The target is a NADAR domain-containing protein from an unclassified Fibrobacter, and the sequence used here may be a single domain of it.

Target sequence: MQQNSIRIYHLTKSCAFVRASDKWGAFSNMGMRFPFLLENTLIKSSEHLYQALKFQNNPSIQSEILDAPNGLESKKTAYKYVKEMQSNRIKIMRFSLFMKYTAYTNYFNDIFEKTRNNDIVEISSKDEFWGTKKISPKTYQGTNALGRLWMEIREQREKIQERKDCFFLLENEIKYTTSVTKTEIGGKIIFPGF

The binder is an 88-residue minibinder that starts as: MSDYKMTQEDLDQLFDDLKDLRSENKRLIAEGKAKSGKLTQQITALEIIAEMLKDAVDNGDDPDVANAVFENLVSGIKLVRSKLKKLE

Folding the sequences together gives this model.
């Protein structure tokens, strides 16, 4: 899987970002511009949600993470309790980005049209799993899991809108929110949007 | 899109609406018709999002995102108001 997942991305065929403030920075987990409610729970950023979902059986730890002032601090807070990569990291990131997308569907559909068929690429000097590292003036290499999840949402966006009450087409088990997968925050089953 | 679709008056009204929701929720709690829980949390979250929107507008952030946040806040306020009216 890891070697088959590593890709090379070319600058001229990519919508690439480093930071939330970049042209394509709406795809960054660290952006604070896209807050939303999951029922009565404030989600300040997709990074907050991702980090909190590492602790689905620990509501007090989730609250501490969600209370962080920004995405970086939410990550630091989560690392106080666990530093190891989670086996479900792709699953909980996919859920986090899906919630962000559903809360801002019209905005992201417009942005997706502007991406054309280009790759969506996170550039990171330290993280080749979620992002990519520069390997030449015009090329980047890595798994780009964050960018690939956004490209997955882009491809599936019509199905998502048609079946927002049922998520079974977005994963092998099709059980994101109210399913046996137990996607919970604060001890409550999570639902999208306002 | 490069224009904000809300005026300063619209933003001021947003905060006034949230103040009204908080006051109404507090009144219903004092009358024993509501509990200090879910709706209180939702009002607090909407207030925080409104402050984040105000900061974004003050900093000149992307109008398209700010406009979407504003529309979501208006819808959220309407939803909470409806829930409060059902408790009267």
């Amino acid at each position: 899987m890891q070697q088959n997942s590593i890709r090379i991305y070319h600058l001229t065929k990519s919508c690439a970002f480093v930071r939330a403030s970049d042209k394509w920075g709406a795809f960054s987990n660290m952006g604070m511009r896209f807050p939303f409610l999951l029922e009565n729970t404030l989600i300040k950023s997709s990074e907050h949600l991702y980090q909190a979902l590492k602790f689905q059986n620990n509501p007090s730890i989730q609250s501490e993470i969600l209370d962080a002032p920004n995405g970086l601090e939410s990550k630091k807070t989560a690392y106080k309790y666990v530093k190891e990569m989670q086996s479900n990291r792709i699953k909980i990131m996919r859920f986090s980005l899906f919630m962000k997308y559903t809360a801002y569907t019209n905005y992201f559909n417009d942005i997706f049209e502007k991406t054309r068929n280009n790759d969506i690429v996170e550039i990171s000097s330290k993280d080749e799993f979620w992002g990519t590292k520069k390997i030449s003036p015009k090329t980047y290499q890595g798994t780009n899991a964050l960018g690939r999840l956004w490209m997955e949402i882009r491809e599936q966006r019509e199905k998502i809108q048609e079946r927002k009450d049922c998520f079974f087409l977005l994963e092998n088990e099709i059980k994101y929110t109210t399913s046996v997968t137990k996607t919970e925050i604060g001890g409550k089953i999570i639902f999208p949007g306002f | 899109m490069s224009d904000y679709k809300m005026t300063q008056e619209d933003l001021d009204q947003l905060f006034d609406d949230l103040k009204d929701l908080r006051s109404e929720n507090k009144r219903l709690i004092a009358e024993g018709k509501a509990k200090s829980g879910k709706l209180t949390q939702q009002i607090t979250a909407l207030e925080i999002i409104a402050e984040m929107l105000k900061d974004a507008v003050d900093n000149g952030d992307d109008p398209d995102v700010a406009n979407a946040v504003f529309e979501n806040l208006v819808s959220g306020i309407k939803l909470v108001r409806s829930k409060l009216k059902k408790l009267e």

The site spans the target's strand residues Phe36, Leu37 and Leu42, the flanking loops that carry Met32 to Pro35 and Asn40, and a neighbouring patch around Ala103, Tyr104 and Tyr107. The binder meets it with its second and third helices. Every structure and binding effect described here is computed, not measured. Each step makes substitutions in the current lead, the best binder so far.

## Step 1: positions 62 and 68

With leucine in place of Asp62 and glutamate in place of Ala68, does the binder hold the target more tightly? No; predicted binding is far weaker.

In the starting design, Asp62 forms a salt bridge from a binder loop to the target's Arg33, and Ala68 in helix 3 rests against the target's Tyr104. The variant cannot be placed reliably. Losing the charge pair or crowding the tyrosine could each be responsible, and neither substitution is kept.

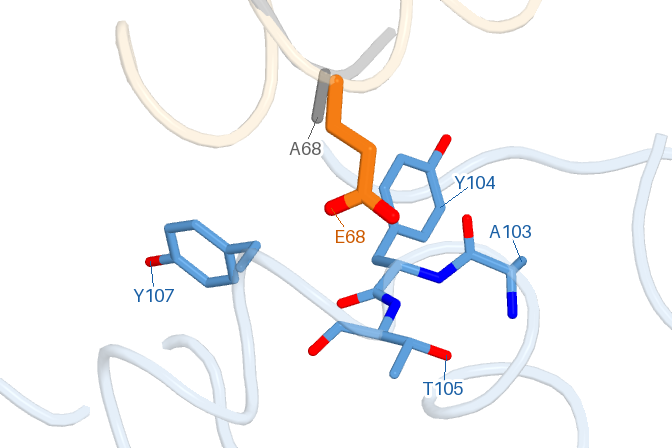
Glutamate (orange) in place of Ala68 (gray), overlaid on the earlier pose, with the target's Ala103, Tyr104 and Tyr107 in blue. In every panel, a dashed line is a polar contact in that particular model; the text counts only contacts that most of the models share.

## Step 2: positions 49 and 64

Is binding diminished by lysine in place of Ile49 and asparagine in place of Asp64? Yes, it is predicted to fall sharply.

Ile49, in helix 2, sits among the target's Pro35, Phe36 and Leu42, while Asp64 in helix 3 lies against the target's Tyr107. No dependable complex emerges afterwards. A charge on that hydrophobic patch seems the likelier culprit, though the substitutions are not tested separately.

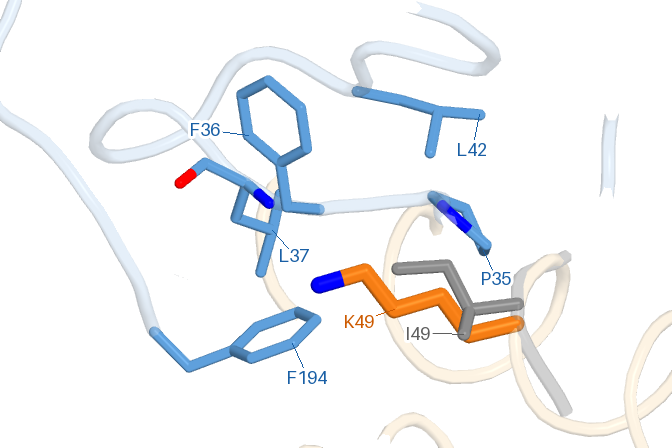
Lysine in place of Ile49, overlaid on the earlier pose beside the target's Pro35, Phe36 and Leu42.

## Step 3: position 41

Is glutamate in place of Gln41 likely to gain or lose affinity? Likely neither; computed affinity holds, and the current lead stays.

The binder shifts, but glutamate, like glutamine, reaches from helix 2 to touch and hydrogen-bond with the target's Asn40. The two side chains share a length and can both accept a hydrogen bond, which may make them interchangeable here.

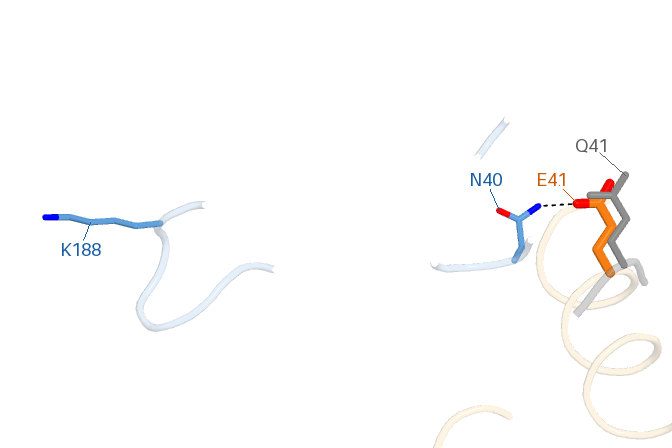
Glutamate in place of Gln41, with the target's Asn40 and Lys188.

## Step 4: position 52

Does lysine in place of Met52 compromise binding? Yes, severely, according to the prediction.

Methionine in helix 2 leans on the target's Pro35, whereas lysine only grazes the target's Met32. The binder's Ile49 also loses touch with the target's Phe36. Lysine seems to give up nonpolar packing without finding a polar partner in return.

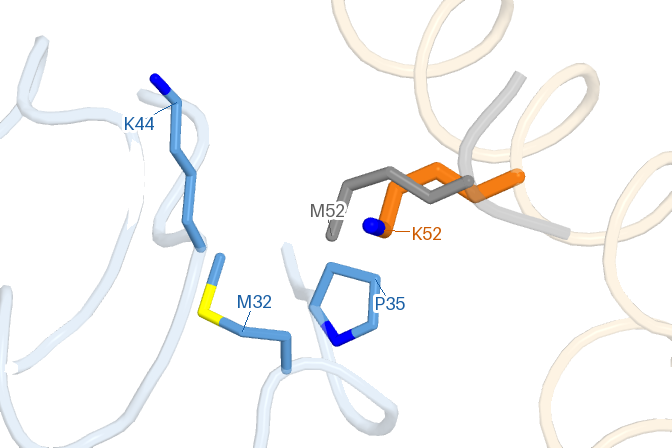
Lysine in place of Met52, with the target's Met32, Pro35 and Lys44.

## Step 5: positions 49 and 52

Do histidine in place of Ile49 and phenylalanine in place of Met52 tighten binding? No; modelled binding is much weaker.

Both original side chains meet the target's Pro35, and the variant has no trustworthy placement. Rigid rings may fit poorly where aliphatic chains lay, but the blame cannot be divided between them.

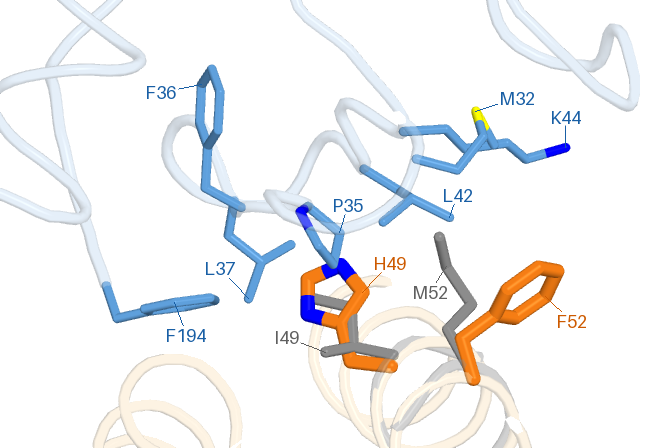
Histidine in place of Ile49 and phenylalanine in place of Met52, overlaid on the earlier pose near the target's Met32, Pro35, Phe36 and Leu42.

## Step 6: position 49

Does binding diminish with threonine in place of Ile49? Yes, the predicted loss is large.

This substitution alone leaves the binder's position uncertain. Threonine branches as isoleucine does, but is shorter and carries a hydroxyl, so the target's Pro35, Phe36 and Leu42 appear to need more hydrocarbon than it offers.

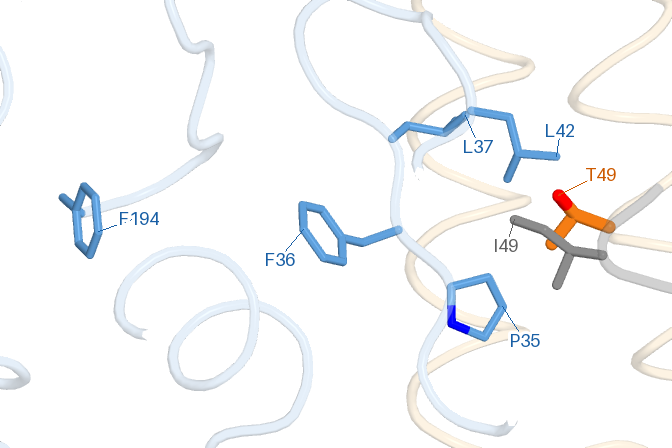
Threonine in place of Ile49, with the target's Pro35, Phe36 and Leu42.

## Step 7: positions 46 and 65

Should affinity rise or fall with arginine in place of Leu46 and tryptophan in place of Val65? It is expected to fall.

Arginine in helix 2 still meets the target's Leu37. Tryptophan in helix 3 keeps valine's contacts with the target's Arg33, Phe34 and Tyr107, adding a hydrogen bond to the Arg33 backbone. However, the binder's Ile49 and Ala68 part from the target's Phe36 and Tyr104, respectively. Extra bulk, or a charge beside a leucine, may outweigh the new bond.

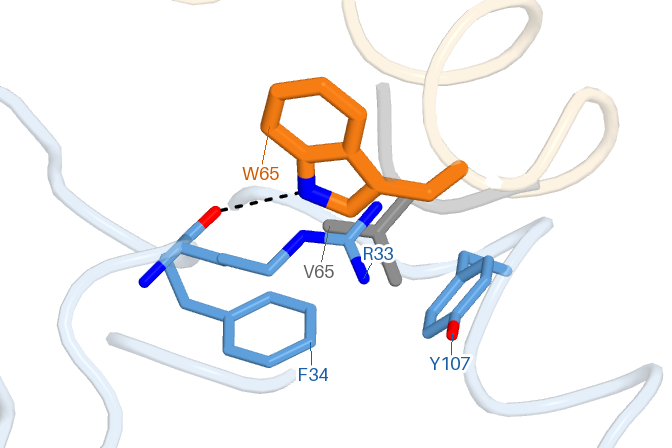
Tryptophan in place of Val65, with the target's Arg33, Phe34 and Tyr107.

## Step 8: position 42

Does methionine in place of Gln42 compromise binding? No, it is a predicted improvement, and this variant becomes the current lead.

Both side chains lie against the target's Asn40 from helix 2, so the contacts do not explain the gain. Possibly the less polar methionine is easier to shield from water.

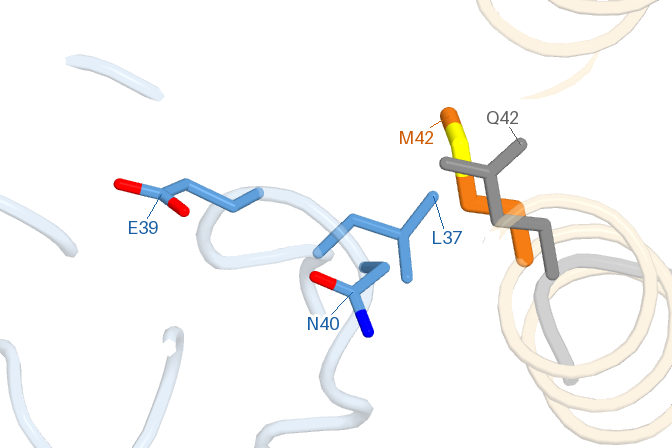
Methionine in place of Gln42, with the target's Leu37, Glu39 and Asn40.

## Step 9: positions 45 and 48

Is binding tighter with leucine in place of Ala45 and glutamate in place of Ile48? No; it is computed to be far weaker.

In helix 2, Ala45 tucks against the target's Leu37 and Leu42, and Ile48 also covers that Leu42. The variant finds no convincing arrangement on the target. Leucine may overfill a tight space, glutamate may sit badly on a nonpolar surface, or both.

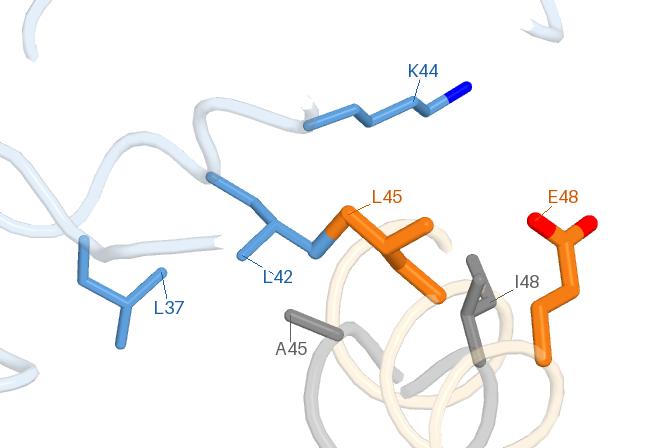
Leucine in place of Ala45 and glutamate in place of Ile48, with the target's Leu37, Leu42 and Lys44.

## Step 10: position 41

Is binding diminished by threonine in place of Gln41? Yes, the prediction has it greatly diminished.

Glutamine hydrogen-bonds to the target's Asn40; with threonine, the complex is too uncertain to read. Since glutamate is tolerated in step 3, reach may be what matters, and threonine is probably too short.

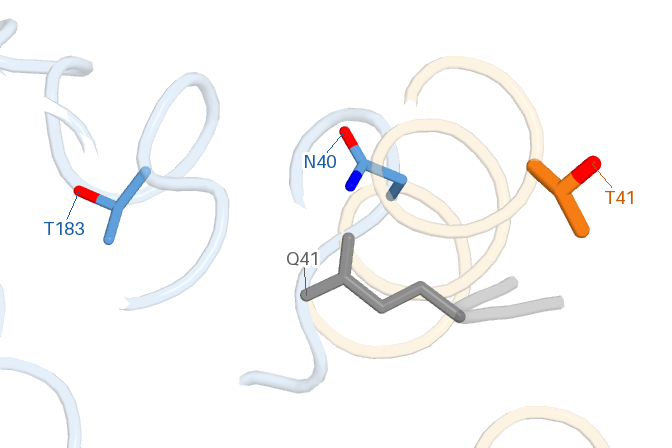
Threonine in place of Gln41, overlaid on the earlier pose with the target's Asn40 and Thr183.

## Step 11: positions 49 and 69

Are tryptophan in place of Ile49 and alanine in place of Val69 likely to gain or lose affinity? They are predicted to lose a great deal.

Tryptophan still meets the target's Pro35, Phe36 and Leu42, but the binder moves and its Ala45 leaves the target's Leu37. In helix 3, alanine scarcely reaches the target's Tyr104, where valine rested. The big ring may prop the interface open while the small side chain leaves a gap.

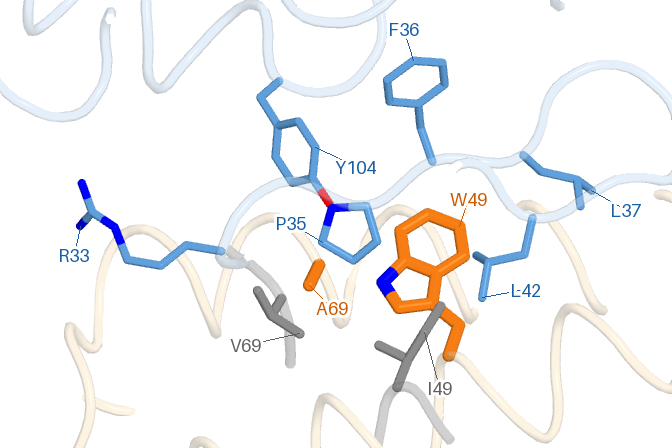
Tryptophan in place of Ile49 and alanine in place of Val69, with the target's Pro35, Phe36, Leu37, Leu42 and Tyr104.

## Step 12: positions 52 and 72

Do glutamine in place of Met52 and tyrosine in place of Asn72 compromise binding? No, modelled binding improves, and both join Met42 in the current lead.

Glutamine trades packing on the target's Pro35 for a hydrogen bond to its Met32 backbone. In helix 3, asparagine's hydrogen bond to the target's Ala103 backbone gives way to a tyrosine that nestles against the target's Phe36, Ala103 and Tyr104 and hydrogen-bonds to its Leu37 backbone.

The binder also shifts: its Ala68 moves from the target's Tyr104 to Tyr107, and its Ile49 leaves the target's Phe36, so that contact appears dispensable. A ring with a polar tip plausibly suits this aromatic patch, but the credit belongs to the two substitutions together.

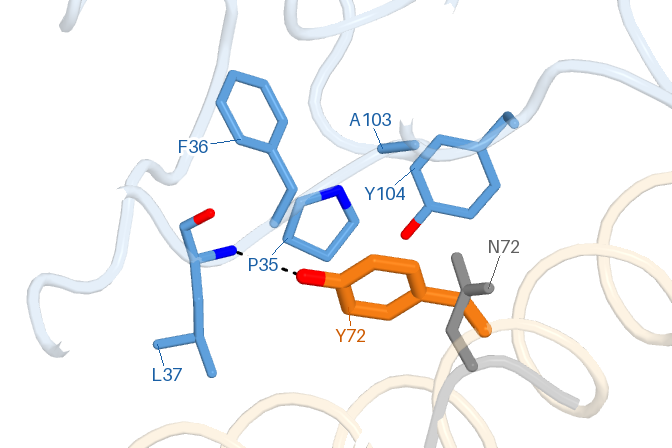
Tyrosine in place of Asn72, with the target's Phe36, Leu37, Ala103 and Tyr104.

## Step 13: position 38

Does arginine in place of Lys38 make binding tighter? No, predicted binding is essentially unchanged, and lysine stays.

From helix 2, lysine touches the target's Asn40 and Glu184. Arginine adds a hydrogen bond to that Asn40 but gives up Glu184, perhaps an even trade.

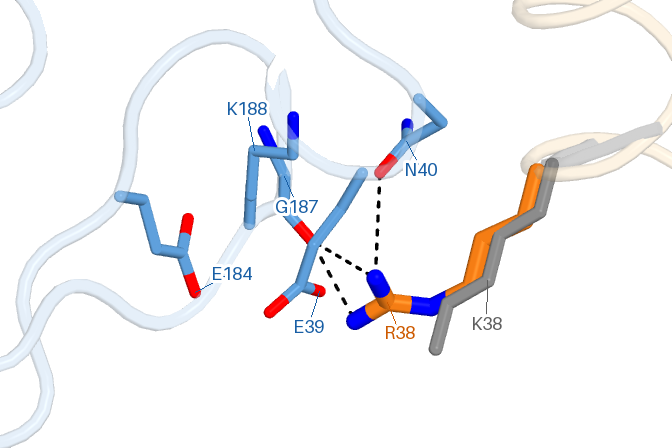
Arginine in place of Lys38, with the target's Glu39, Asn40 and Glu184.

## Step 14: positions 49 and 71

Is binding diminished with histidine in place of Ile49 and tyrosine in place of Glu71? Yes, the computed drop is steep.

In the current lead, Ile49 lies on the target's Pro35 and Leu42, while Glu71 in helix 3 merely brushes the target's Asn106. The variant has no reliable placement. Step 6 casts suspicion on the polar histidine, although tyrosine may contribute.

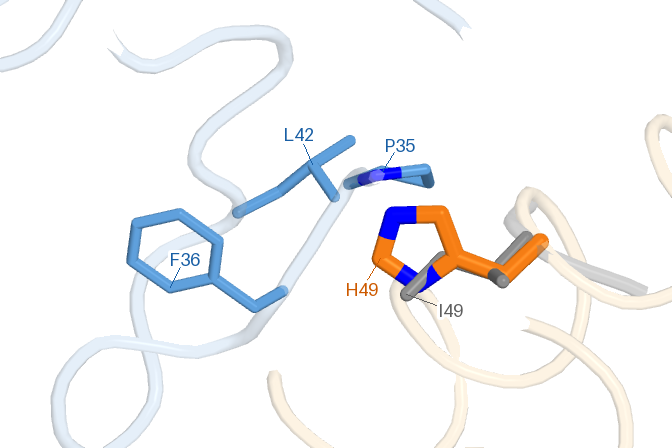
Histidine in place of Ile49, overlaid on the earlier pose with the target's Pro35, Phe36 and Leu42.

## Step 15: position 49

Would leucine in place of Ile49 gain or lose affinity? It is expected to lose affinity, though less drastically than the earlier variants at this position.

Leucine meets the same Pro35 and Leu42 on the target, so the contacts offer no explanation. Because the two side chains are isomers, the result suggests that branching matters as well as hydrophobicity.

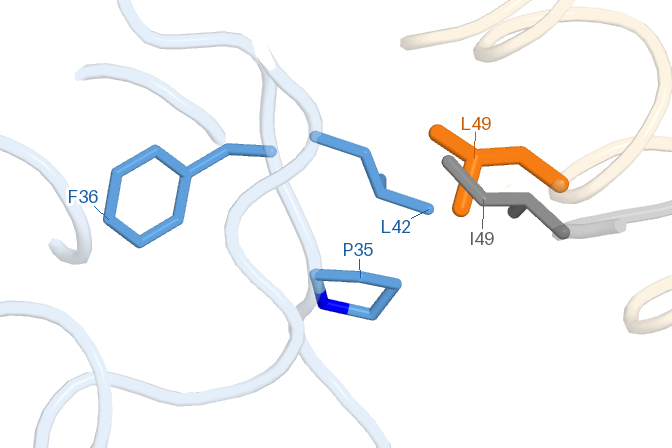
Leucine in place of Ile49, with the target's Pro35, Phe36 and Leu42.

## Step 16: position 72

Does lysine in place of Tyr72 compromise binding? Yes, predicted binding suffers heavily.

The binder no longer settles into a credible position. Lysine presumably cannot reproduce the ring's fit against the target's Phe36, Ala103 and Tyr104, and it brings a charge there. This supports a role for tyrosine without showing how much of the gain in step 12 it supplies.

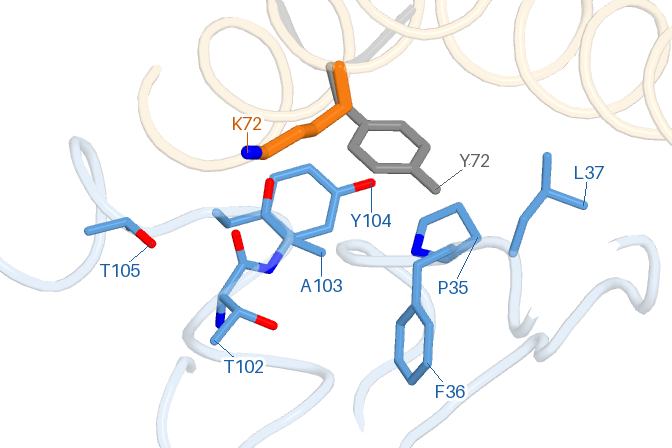
Lysine in place of Tyr72, overlaid on the earlier pose with the target's Phe36, Leu37, Ala103 and Tyr104.

## Step 17: positions 42 and 65

With isoleucine in place of Met42 and alanine in place of Val65, is binding tighter? No, it is modelled as about the same, and neither substitution is kept.

Methionine by now touches the target's Leu37 as well as Asn40, while isoleucine keeps only Asn40. Alanine retains the target's Arg33 and Phe34 but misses its Tyr107. The binder's Ala68 regains the target's Tyr104, which may offset those losses.

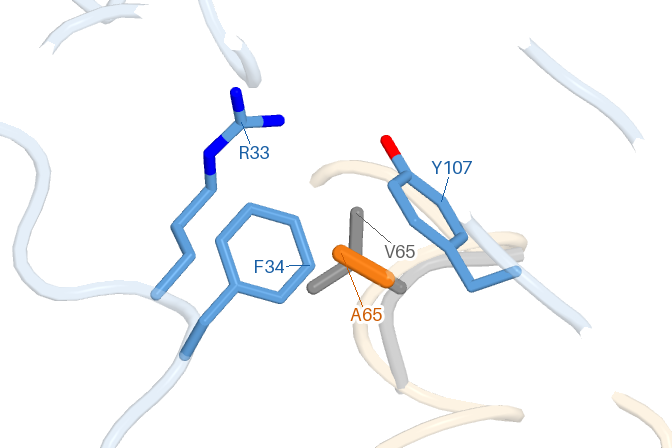
Alanine in place of Val65, with the target's Arg33, Phe34 and Tyr107.

## What the target asks of a binder

The best design is the one from step 12, with methionine in place of Gln42, glutamine in place of Met52 and tyrosine in place of Asn72. It is predicted to bind far better than the starting design, through a confidently modelled interface.

Final sequence: MSDYKMTQEDLDQLFDDLKDLRSENKRLIAEGKAKSGKLTQMITALEIIAEQLKDAVDNGDDPDVANAVFEYLVSGIKLVRSKLKKLE

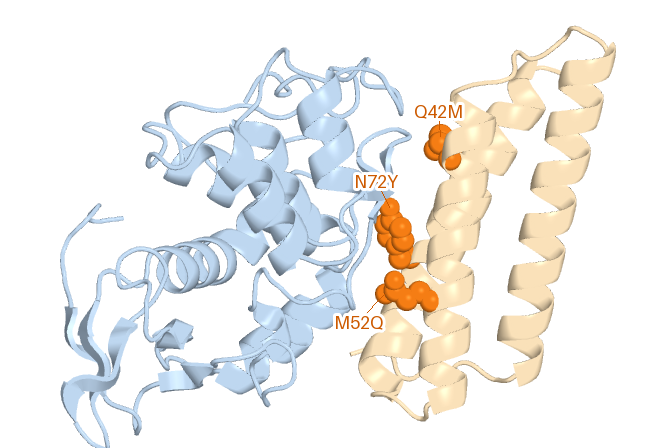
The final complex, with the target in pale blue, the binder in pale orange and the side chains that differ from the start as orange spheres.

The predictions favor a nonpolar face on binder helix 2, with Ala45, Leu46, Ile48 and Ile49 covering the target's Pro35, Leu37 and Leu42. Position 49 does best with isoleucine, and even leucine falls short. Beside the target's Asn40, they favor a long hydrogen-bonding side chain at binder position 41 and methionine over glutamine at 42, with either lysine or arginine at 38.

They also favor the binder's Gln52 and Tyr72 as a pair, each bonding to target backbone, with the ring against the target's Phe36, Ala103 and Tyr104. The binder's Asp62, paired with the target's Arg33, and its Ala68 and Val69 seem worth keeping, though each is changed only alongside another substitution. Variants with valine or alanine at 65 hold up.

The predictions argue against lysine at binder positions 52 and 72, against threonine at 41 and 49 and, more tentatively, against added charge or bulk on the nonpolar face of helix 2.